Residue replacements in a nanobody modelled against an Aeromonas Lar family protein

Target, a Lar family restriction alleviation protein from Aeromonas: MQHEPINHCPFCAGVGVAFTKDDQTGGPFNAAYLAASEDGVCVTAFVFCHECGAKGPPVEDEVYLAEQVPELEVEAVRLWNGRNADRR

Starting nanobody (VHH): QVQLVESGGGLVQPGGSLRLSCAASGITIEYASAGWYRQAPGKQRELVARSHVYLPTEYADSVKGRFTISRDNDKSTVYLQMNSLKPEDTAVYYCNIVVLAEESEEIIDSWGQGTQVTVSS

The two are predicted to dock like this:
């Protein structure tokens, strides 16, 4: 899995942080809930600057395996870094 | 209520090692973003290392290969192993924990009080 470092916030130059939200609970994705679920879990991955609160574009998906989440966060970082408009 | 207690700082000779610890209470760090920052006198605070839940660890270029961030989720503790210390590593080191709260989608951003690291002969 290829990954990029998280670029400094374009607004305050602060540090970006990646999270994956469980869309049902509003909190962080918890692999234990996935193990207890009969269905997949709908999630939203995003980067935000923890210093000023700026948020990058969300990545929404339904996950069935916890190993899917790193790929969503990698894509959220790419969108935060500004590469989504240049998908050549 | 989240509380972070840092320890492990001190005075060490160049080339030496220290291990910083950050014990978190009131929070499970398994799904939190954890980082170490440092601030030297007259300088801005800078990120040293950040441990993500699902992404590879990030390090400042100046510490790569020498410092290692780690965590023990069962003990709610974040560590920074600092090897091959240099005088330019002298700073106050701060632990940072960021977590997304359930239901409110509130971001809880917590900081420790800091621990002094001094590298001098």
């Amino acid at each position: 899995m290829q990954h990029e470092p998280i670029n400094h916030c374009p607004f305050c130059a602060g540090v970006g942080v990646a999270f994956t939200k469980d869309d049902q609970t509003g909190g962080p994705f918890n692999a234990a809930y996935l193990a207890a679920s009969e269905d997949g879990v709908c999630v939203t991955a995003f980067v935000f600057c923890h210093e000023c609160g700026a948020k990058g574009p969300p990545v929404e998906d339904e996950v069935y395996l916890a190993e899917q989440v790193p790929e969503l966060e990698v894509e959220a970082v790419r969108l935060w870094n500004g590469r989504n408009a240049d998908r050549r | 209520q989240v509380q972070l207690v840092e320890s492990g700082g001190g005075l060490v000779q160049p080339g030496g090692s220290l291990r910083l610890s950050c014990a978190a209470s009131g929070i499970t760090i398994e799904y939190a973003s954890a980082g170490w920052y440092r601030q030297a006198p007259g300088k801005q605070r800078e990120l040293v290392a950040r441990s993500h839940v699902y992404l590879p660890t990030e390090y400042a270029d100046s510490v790569k290969g020498r410092f290692t961030i780690s965590r023990d989720n069962d003990k709610s503790t974040v560590y920074l192993q600092m090897n091959s210390l240099k005088p330019e590593d002298t700073a106050v080191y701060y632990c940072n924990i960021v977590v997304l709260a359930e239901e409110s989608e509130e971001i809880i951003d917590s900081w420790g009080q800091g621990t002094q690291v001094t590298v001098s002969s």

The site centred on a hydrophobic strand surface formed by target Val15, Val17, Phe19 and Phe48, with target His50 alongside, covered mainly by the nanobody's framework and CDR3. CDR1 and CDR3 met the target loop from Thr25 to Asn30, while CDR2 reached the target's N-terminus and the helix bearing Val69 to Val74.

All structures and binding outcomes here came from computation, not measurement. Residues belong to the nanobody unless labelled as the target's, and numbering is sequential along each chain. Each round modified the parent sequence, meaning the best design up to that point.

Round 1 introduced p.Arg50Ser and p.Tyr54Asn in CDR2. Arg50 had rested on target Val17, and Tyr54 on target Phe29, Val69, Pro70 and Glu73. The variant ranked worse. Asn54 kept the helix contacts and hydrogen-bonded to target Glu73 but lost target Phe29, while Ser50 made no lasting contact. The new bond probably did not repay the lost packing.

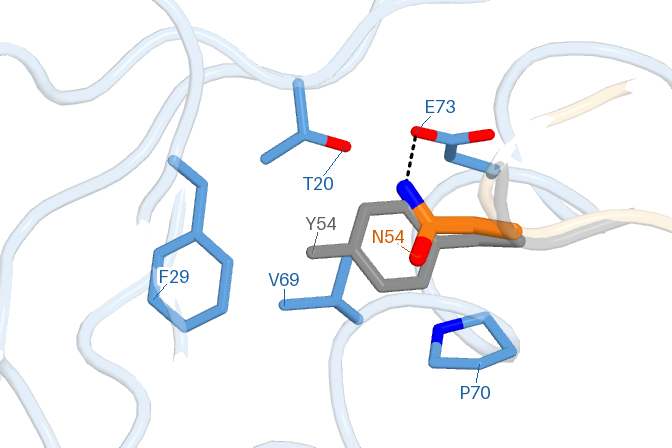
Replacement p.Tyr54Asn near target Phe29, Val69, Pro70 and Glu73, with the old side chain gray, the new one orange and target residues blue. Only one of the repeated predictions is pictured each time, with dashes for its possible hydrogen bonds; the description keeps to bonds found in a majority of the models.

Round 2 combined p.Thr28Ser in CDR1 with p.Val99Pro, p.Glu103Thr and p.Glu105Asp in CDR3. Thr28 had no stable contact, Val99 grazed target Phe19, Glu103 shared a backbone hydrogen bond with target Thr25, and Glu105 formed a salt bridge with target Lys21. The set was predicted to impair binding. The nanobody shifted, none of the new residues engaged the target, and neighbouring CDR3 contacts disappeared. Proline, which restricts the backbone, may have reshaped the loop.

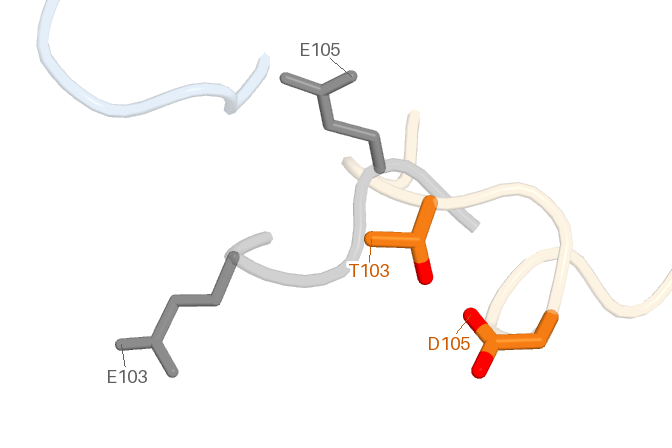
Replacements p.Glu105Asp and p.Glu103Thr, with the old nanobody superimposed on the new pose.

Round 3 tested p.Tyr31Phe in CDR1, p.His52Gln in CDR2, and p.Glu105Asp and p.Ile107Phe in CDR3. Tyr31 had lain along target Pro28 to Asn30, hydrogen-bonding to the latter. His52 brushed target Ile6, Glu105 paired with target Lys21, and Ile107 touched target Phe48. This design ranked better and became the parent sequence. Phe107 packed against target Phe19, Phe46 and Phe48, Phe31 retained target Pro28 and Asn30, and Gln52 stayed peripheral. Fuller coverage of the aromatic cluster plausibly outweighed the lost hydrogen bond and salt bridge, although no replacement was tested alone.

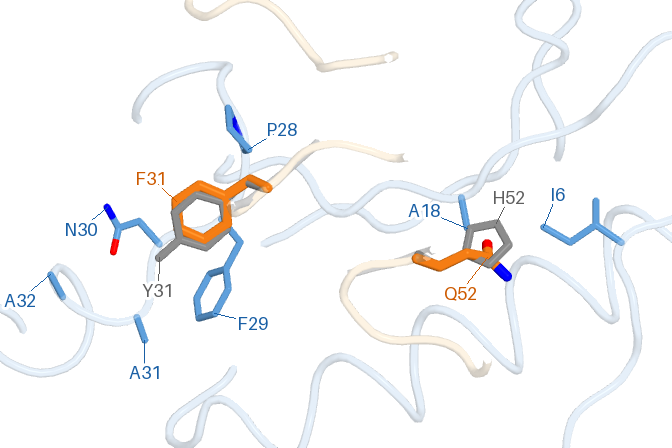
Replacements p.Tyr31Phe and p.His52Gln with target Ile6, Ala18, Pro28, Phe29 and Asn30.

Round 4 made p.Phe31Thr, p.Ser33Leu, p.Glu102Asn and p.Phe107Tyr. Phe31 and Glu102 had contacted the target loop, Ser33 target Val17 and Phe19, and Phe107 the aromatic cluster. A large predicted loss followed. Thr31 and Leu33 kept the same partners, while Asn102 only skimmed the loop. Tyr107 hydrogen-bonded to the target His50 backbone and left target Phe19 and Phe46, suggesting that its hydroxyl drew the ring away from the cluster.

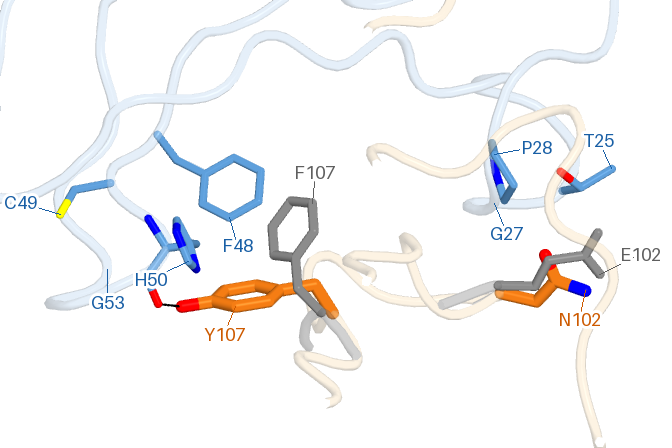
Replacements p.Phe107Tyr and p.Glu102Asn with target Thr25, Gly27, Pro28, Phe48 and His50.

In round 5, p.Tyr54Glu and p.Leu55Val altered two residues on the target helix, where Leu55 had touched target Glu73 and Val74. The pair ranked worse. Glu54 lost target Phe29, and Val55 exchanged target Val74 for Ala18. A carboxylate beside target Glu73 may have added repulsion to the loss of hydrophobic surface.

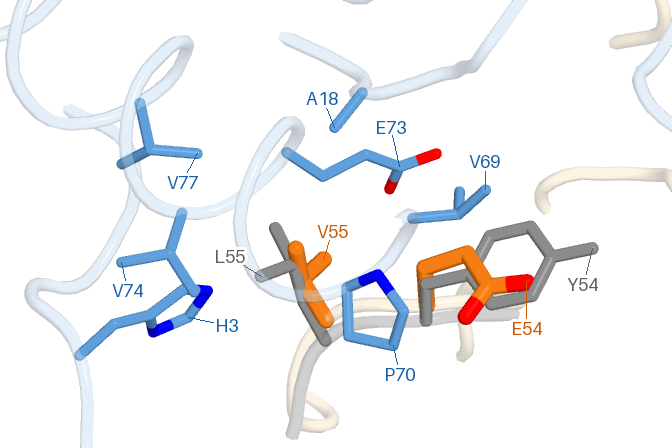
Replacements p.Tyr54Glu and p.Leu55Val with target Ala18, Val69, Pro70, Glu73 and Val74.

Round 6 paired p.Ala34Met, at a CDR1 position without a target partner, with p.Pro56Arg, where the CDR2 proline had leaned on target His3. Predicted binding was essentially unchanged, and the parent sequence was kept. Arg56 retained that contact and added a hydrogen bond to the target His3 backbone, perhaps offset by Ser33 leaving target Val17.

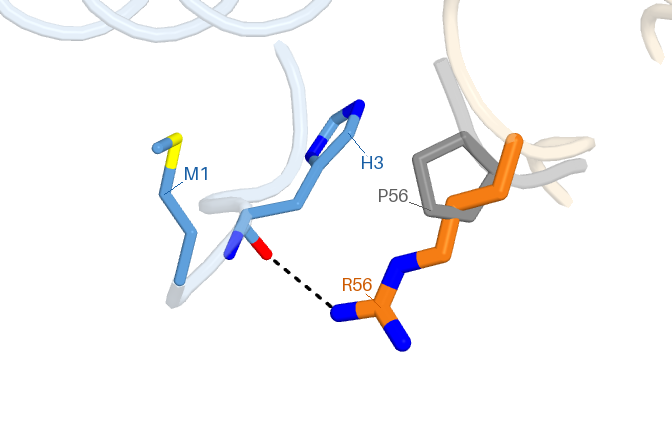
Replacement p.Pro56Arg with target Met1 and His3.

Round 7 joined p.Pro56Arg to p.Thr57Pro, p.Leu100Arg and p.Glu106Arg. Pro56 had touched target His3, and Leu100 target Phe19, Lys21, Gly27 and Pro28, while the other two had no stable partners. The combination was predicted to improve binding and was carried forward. Arg100 kept target Phe19 and Pro28 and hydrogen-bonded to the target Gly26 backbone, despite the nearby positive charge of target Lys21. The Arg56 backbone bonded to target His3. These bonds may have helped, but indirect effects of Pro57 and Arg106, both outside the interface, could not be excluded.

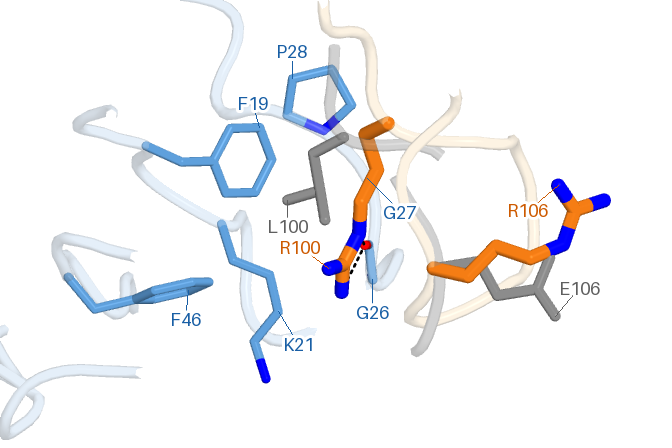
Replacements p.Leu100Arg and p.Glu106Arg with target Phe19, Lys21, Gly26 and Pro28.

Round 8 examined p.Arg50Lys and p.Ser104Thr. Arg50 had packed against target Val17, and Ser104 lightly touched target Gly26. The result was a predicted loss. Lys50 moved to target Val15 and bonded to the target Gly16 backbone, while Thr104 had no lasting contact. Together with round 1, this suggested that arginine's fit against target Val17 mattered beyond its charge.

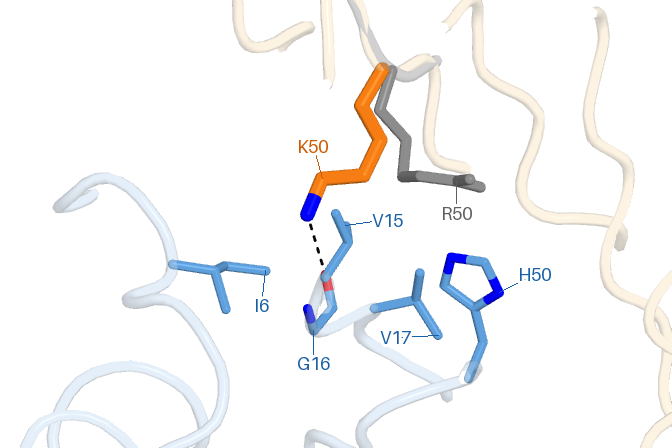
Replacement p.Arg50Lys with target Val15, Gly16 and Val17.

Round 9 introduced p.Gln52Phe and p.Val98Tyr. In this parent sequence, Gln52 hydrogen-bonded to the target Ala18 backbone, and Val98 of CDR3 sat against target Phe48 and His50. The variant ranked far worse. Phe52 traded the bond for packing on target Ile6 and Val17, and Tyr98 reached target Phe19 as Arg100 lost it. Two added rings may have crowded the centre of the interface.

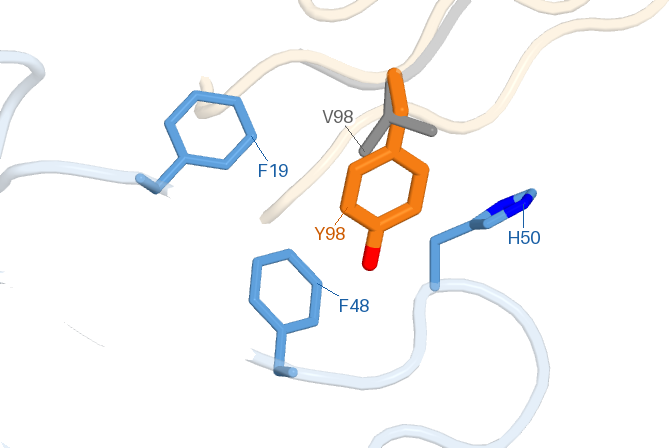
Replacement p.Val98Tyr with target Phe19, Phe48 and His50.

Round 10 combined p.Ala34Met with p.Val99Thr, at positions that lacked stable target contacts. The pair gave a predicted gain and entered the parent sequence. Met34 stayed off the target and Thr99 only grazed target Phe19, so direct contacts did not explain the result. Elsewhere, Leu55 gained target Val74, Val98 target Val17 and Glu103 target Thr25, while Tyr54 lost target Phe29, possibly reflecting a resettling of the loops.

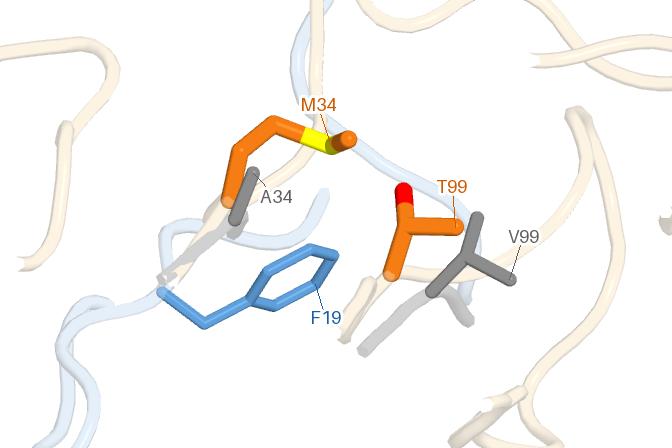
Replacements p.Val99Thr and p.Ala34Met with target Phe19.

Round 11 tested p.Phe31Ala, p.Ser33Pro, p.Leu55Glu and p.Glu102Ile. Phe31 had covered target Pro28 and Asn30, and Leu55 target His3, Glu73 and Val74, whereas the other two made marginal contacts. These changes were predicted to impair binding severely. The complex could not be modelled reliably, so no new contacts were assigned. Loss of the ring, backbone strain from proline and repulsion from target Glu73 were all possible causes.

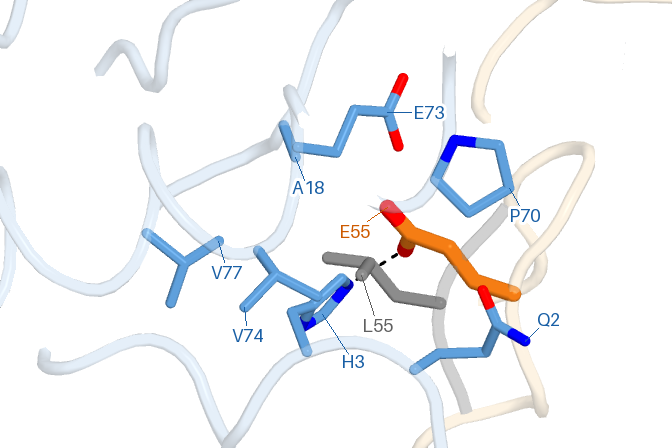
Replacement p.Leu55Glu with target His3, Glu73, Val74 and Val77.

Round 12 altered CDR3 with p.Arg100Lys, p.Ser104Arg, p.Phe107Glu and p.Asp109Asn. Arg100 had engaged target Phe19 and Gly26, Ser104 skimmed the target loop, Phe107 covered the aromatic cluster, and Asp109 bonded to target His50. The design ranked worse. Glu107 lost target Phe19 and Phe46, while Lys100 left target Gly26 for the cluster, near target Lys55. Asn109 still bonded to target His50, and Arg104 had no partner. Charged groups were probably poor substitutes for a ring on this nonpolar patch.

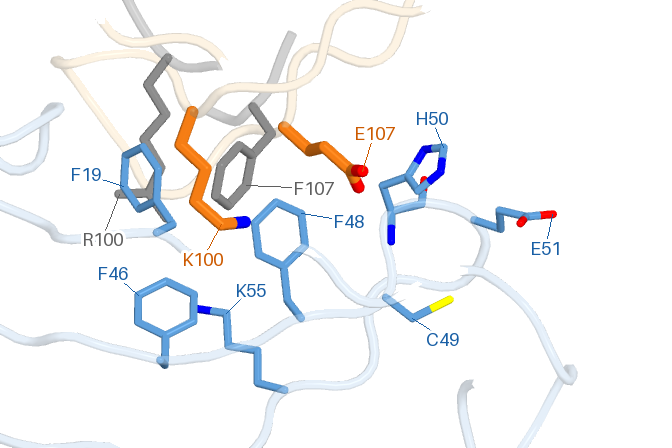
Replacements p.Arg100Lys and p.Phe107Glu with target Phe19, Phe46, Phe48, His50 and Lys55.

Round 13 made p.Phe31Val, p.Ser33Ile, p.Arg56His and p.Val98Ile. Phe31 had met target Pro28 and Asn30, Ser33 brushed target Val17, Arg56 bonded to target His3, and Val98 touched target Val17, Phe48 and His50. The predicted loss was large. Val31 and His56 kept their partners, but Ile98 lost target Phe48, and Ile33 packed against target Val17 as Arg50 left it. Added bulk at positions 33 and 98 may have disturbed a close fit.

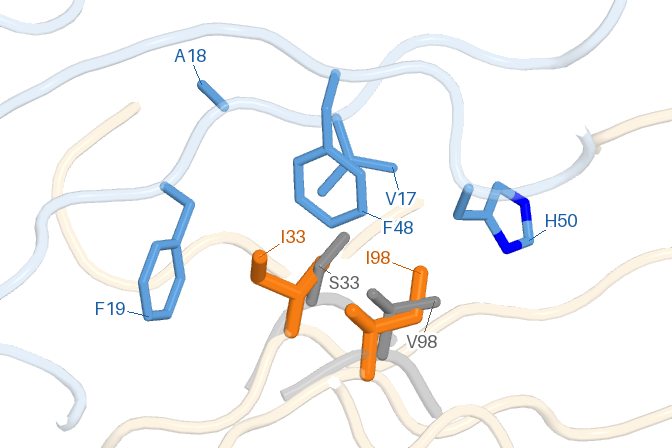
Replacements p.Val98Ile and p.Ser33Ile with target Val17, Phe19, Phe48 and His50.

In round 14, p.Leu55Met and p.Arg56Tyr changed two neighbours of target His3, with Leu55 also touching target Glu73 and Val74. They were predicted to impair binding. Met55 additionally reached target Val77, and Tyr56 target Met1 and Gln2, but CDR3 lost packing against target Val17, Thr25 and Gly26. Contacts at the edge apparently came at the expense of more useful ones.

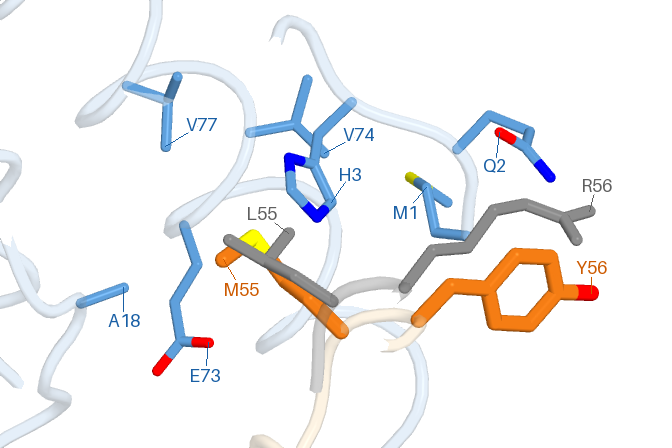
Replacements p.Leu55Met and p.Arg56Tyr with target Met1, Gln2, His3, Glu73, Val74 and Val77.

Round 15 restored three starting residues through p.Arg56Pro, p.Arg100Leu and p.Phe107Ile, and added p.Glu103His. The arginines had bonded to target His3 and Gly26, Phe107 covered the cluster, and Glu103 touched target Thr25. This variant ranked worse. Pro56 and Leu100 packed without those bonds, Ile107 reached only target Phe48, and His103 formed a backbone bond with target Thr25. The result was consistent with a joint benefit from the two arginines and Phe107.

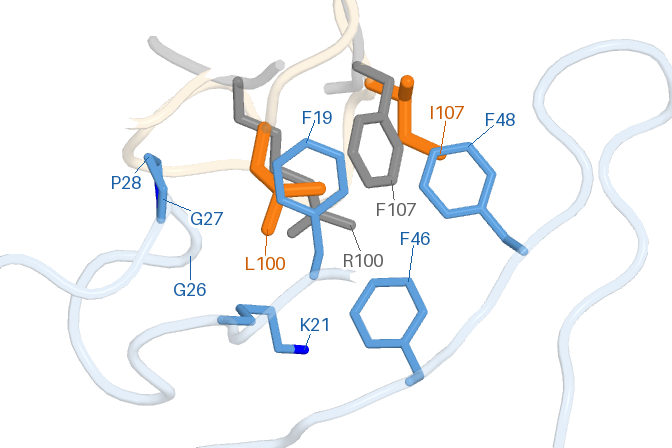
Replacements p.Arg100Leu and p.Phe107Ile with target Phe19, Lys21, Gly26, Phe46 and Phe48.

Round 16 introduced p.Phe31Met, p.Tyr54Thr, p.Glu102Gln and p.Ser104Met. Phe31 had rested on the target loop and Tyr54 on the target helix, while the other two only grazed the loop. The design ranked far worse. Met31 and Thr54 kept their partners and Gln102 reached target Thr25, but Leu55 lost target Val74, Arg56 its bond to target His3, and Val98 target Val17. The two rings may have helped seat the wider interface.

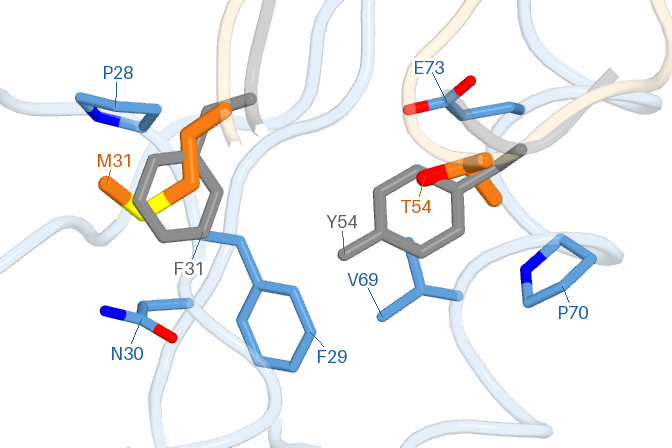
Replacements p.Tyr54Thr and p.Phe31Met with target Pro28, Asn30, Val69, Pro70 and Glu73.

The best design was that of round 10, which carried the replacements of rounds 3, 7 and 10. It ranked far better than the starting nanobody, and its interface was predicted with confidence.

Final nanobody: QVQLVESGGGLVQPGGSLRLSCAASGITIEFASMGWYRQAPGKQRELVARSQVYLRPEYADSVKGRFTISRDNDKSTVYLQMNSLKPEDTAVYYCNIVTRAEESDRFIDSWGQGTQVTVSS

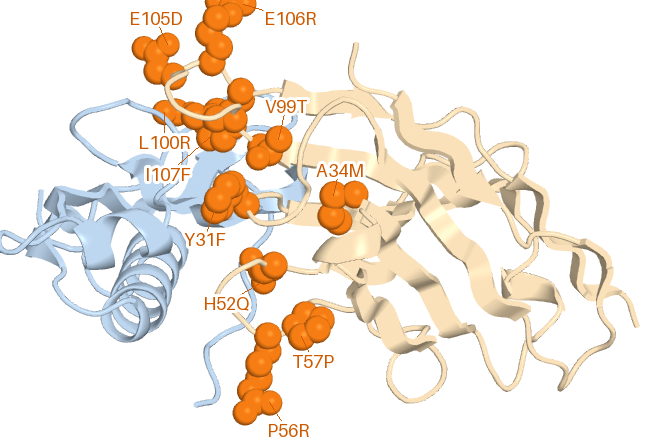
The final complex, with the target pale blue, the nanobody pale orange and side chains that differ from the start as orange spheres.

Overall, the predictions favored phenylalanine at position 107 against target Phe19, Phe46 and Phe48, a compact valine at 98, and arginine at 50 against target Val17. Around this core they favored aromatic rings at 31 and 54, leucine at 55 on the target helix, and arginine at 100, which combined packing on target Phe19 with a hydrogen bond to the target loop. Arg56 and Glu58 bonded to the target's N-terminal segment, and Asp109 to target His50. Framework Tyr37, Leu47 and Trp111 covered target Val15 and His50 but were never varied, and any benefit from Met34 and Thr99 appeared indirect.

The predictions disfavored larger side chains at 33 and 98, acidic residues at 54 and 55 beside target Glu73, a hydroxyl or charge at 107, and proline at 33 or 99. Because every round changed several residues, these preferences remained inferences from combinations.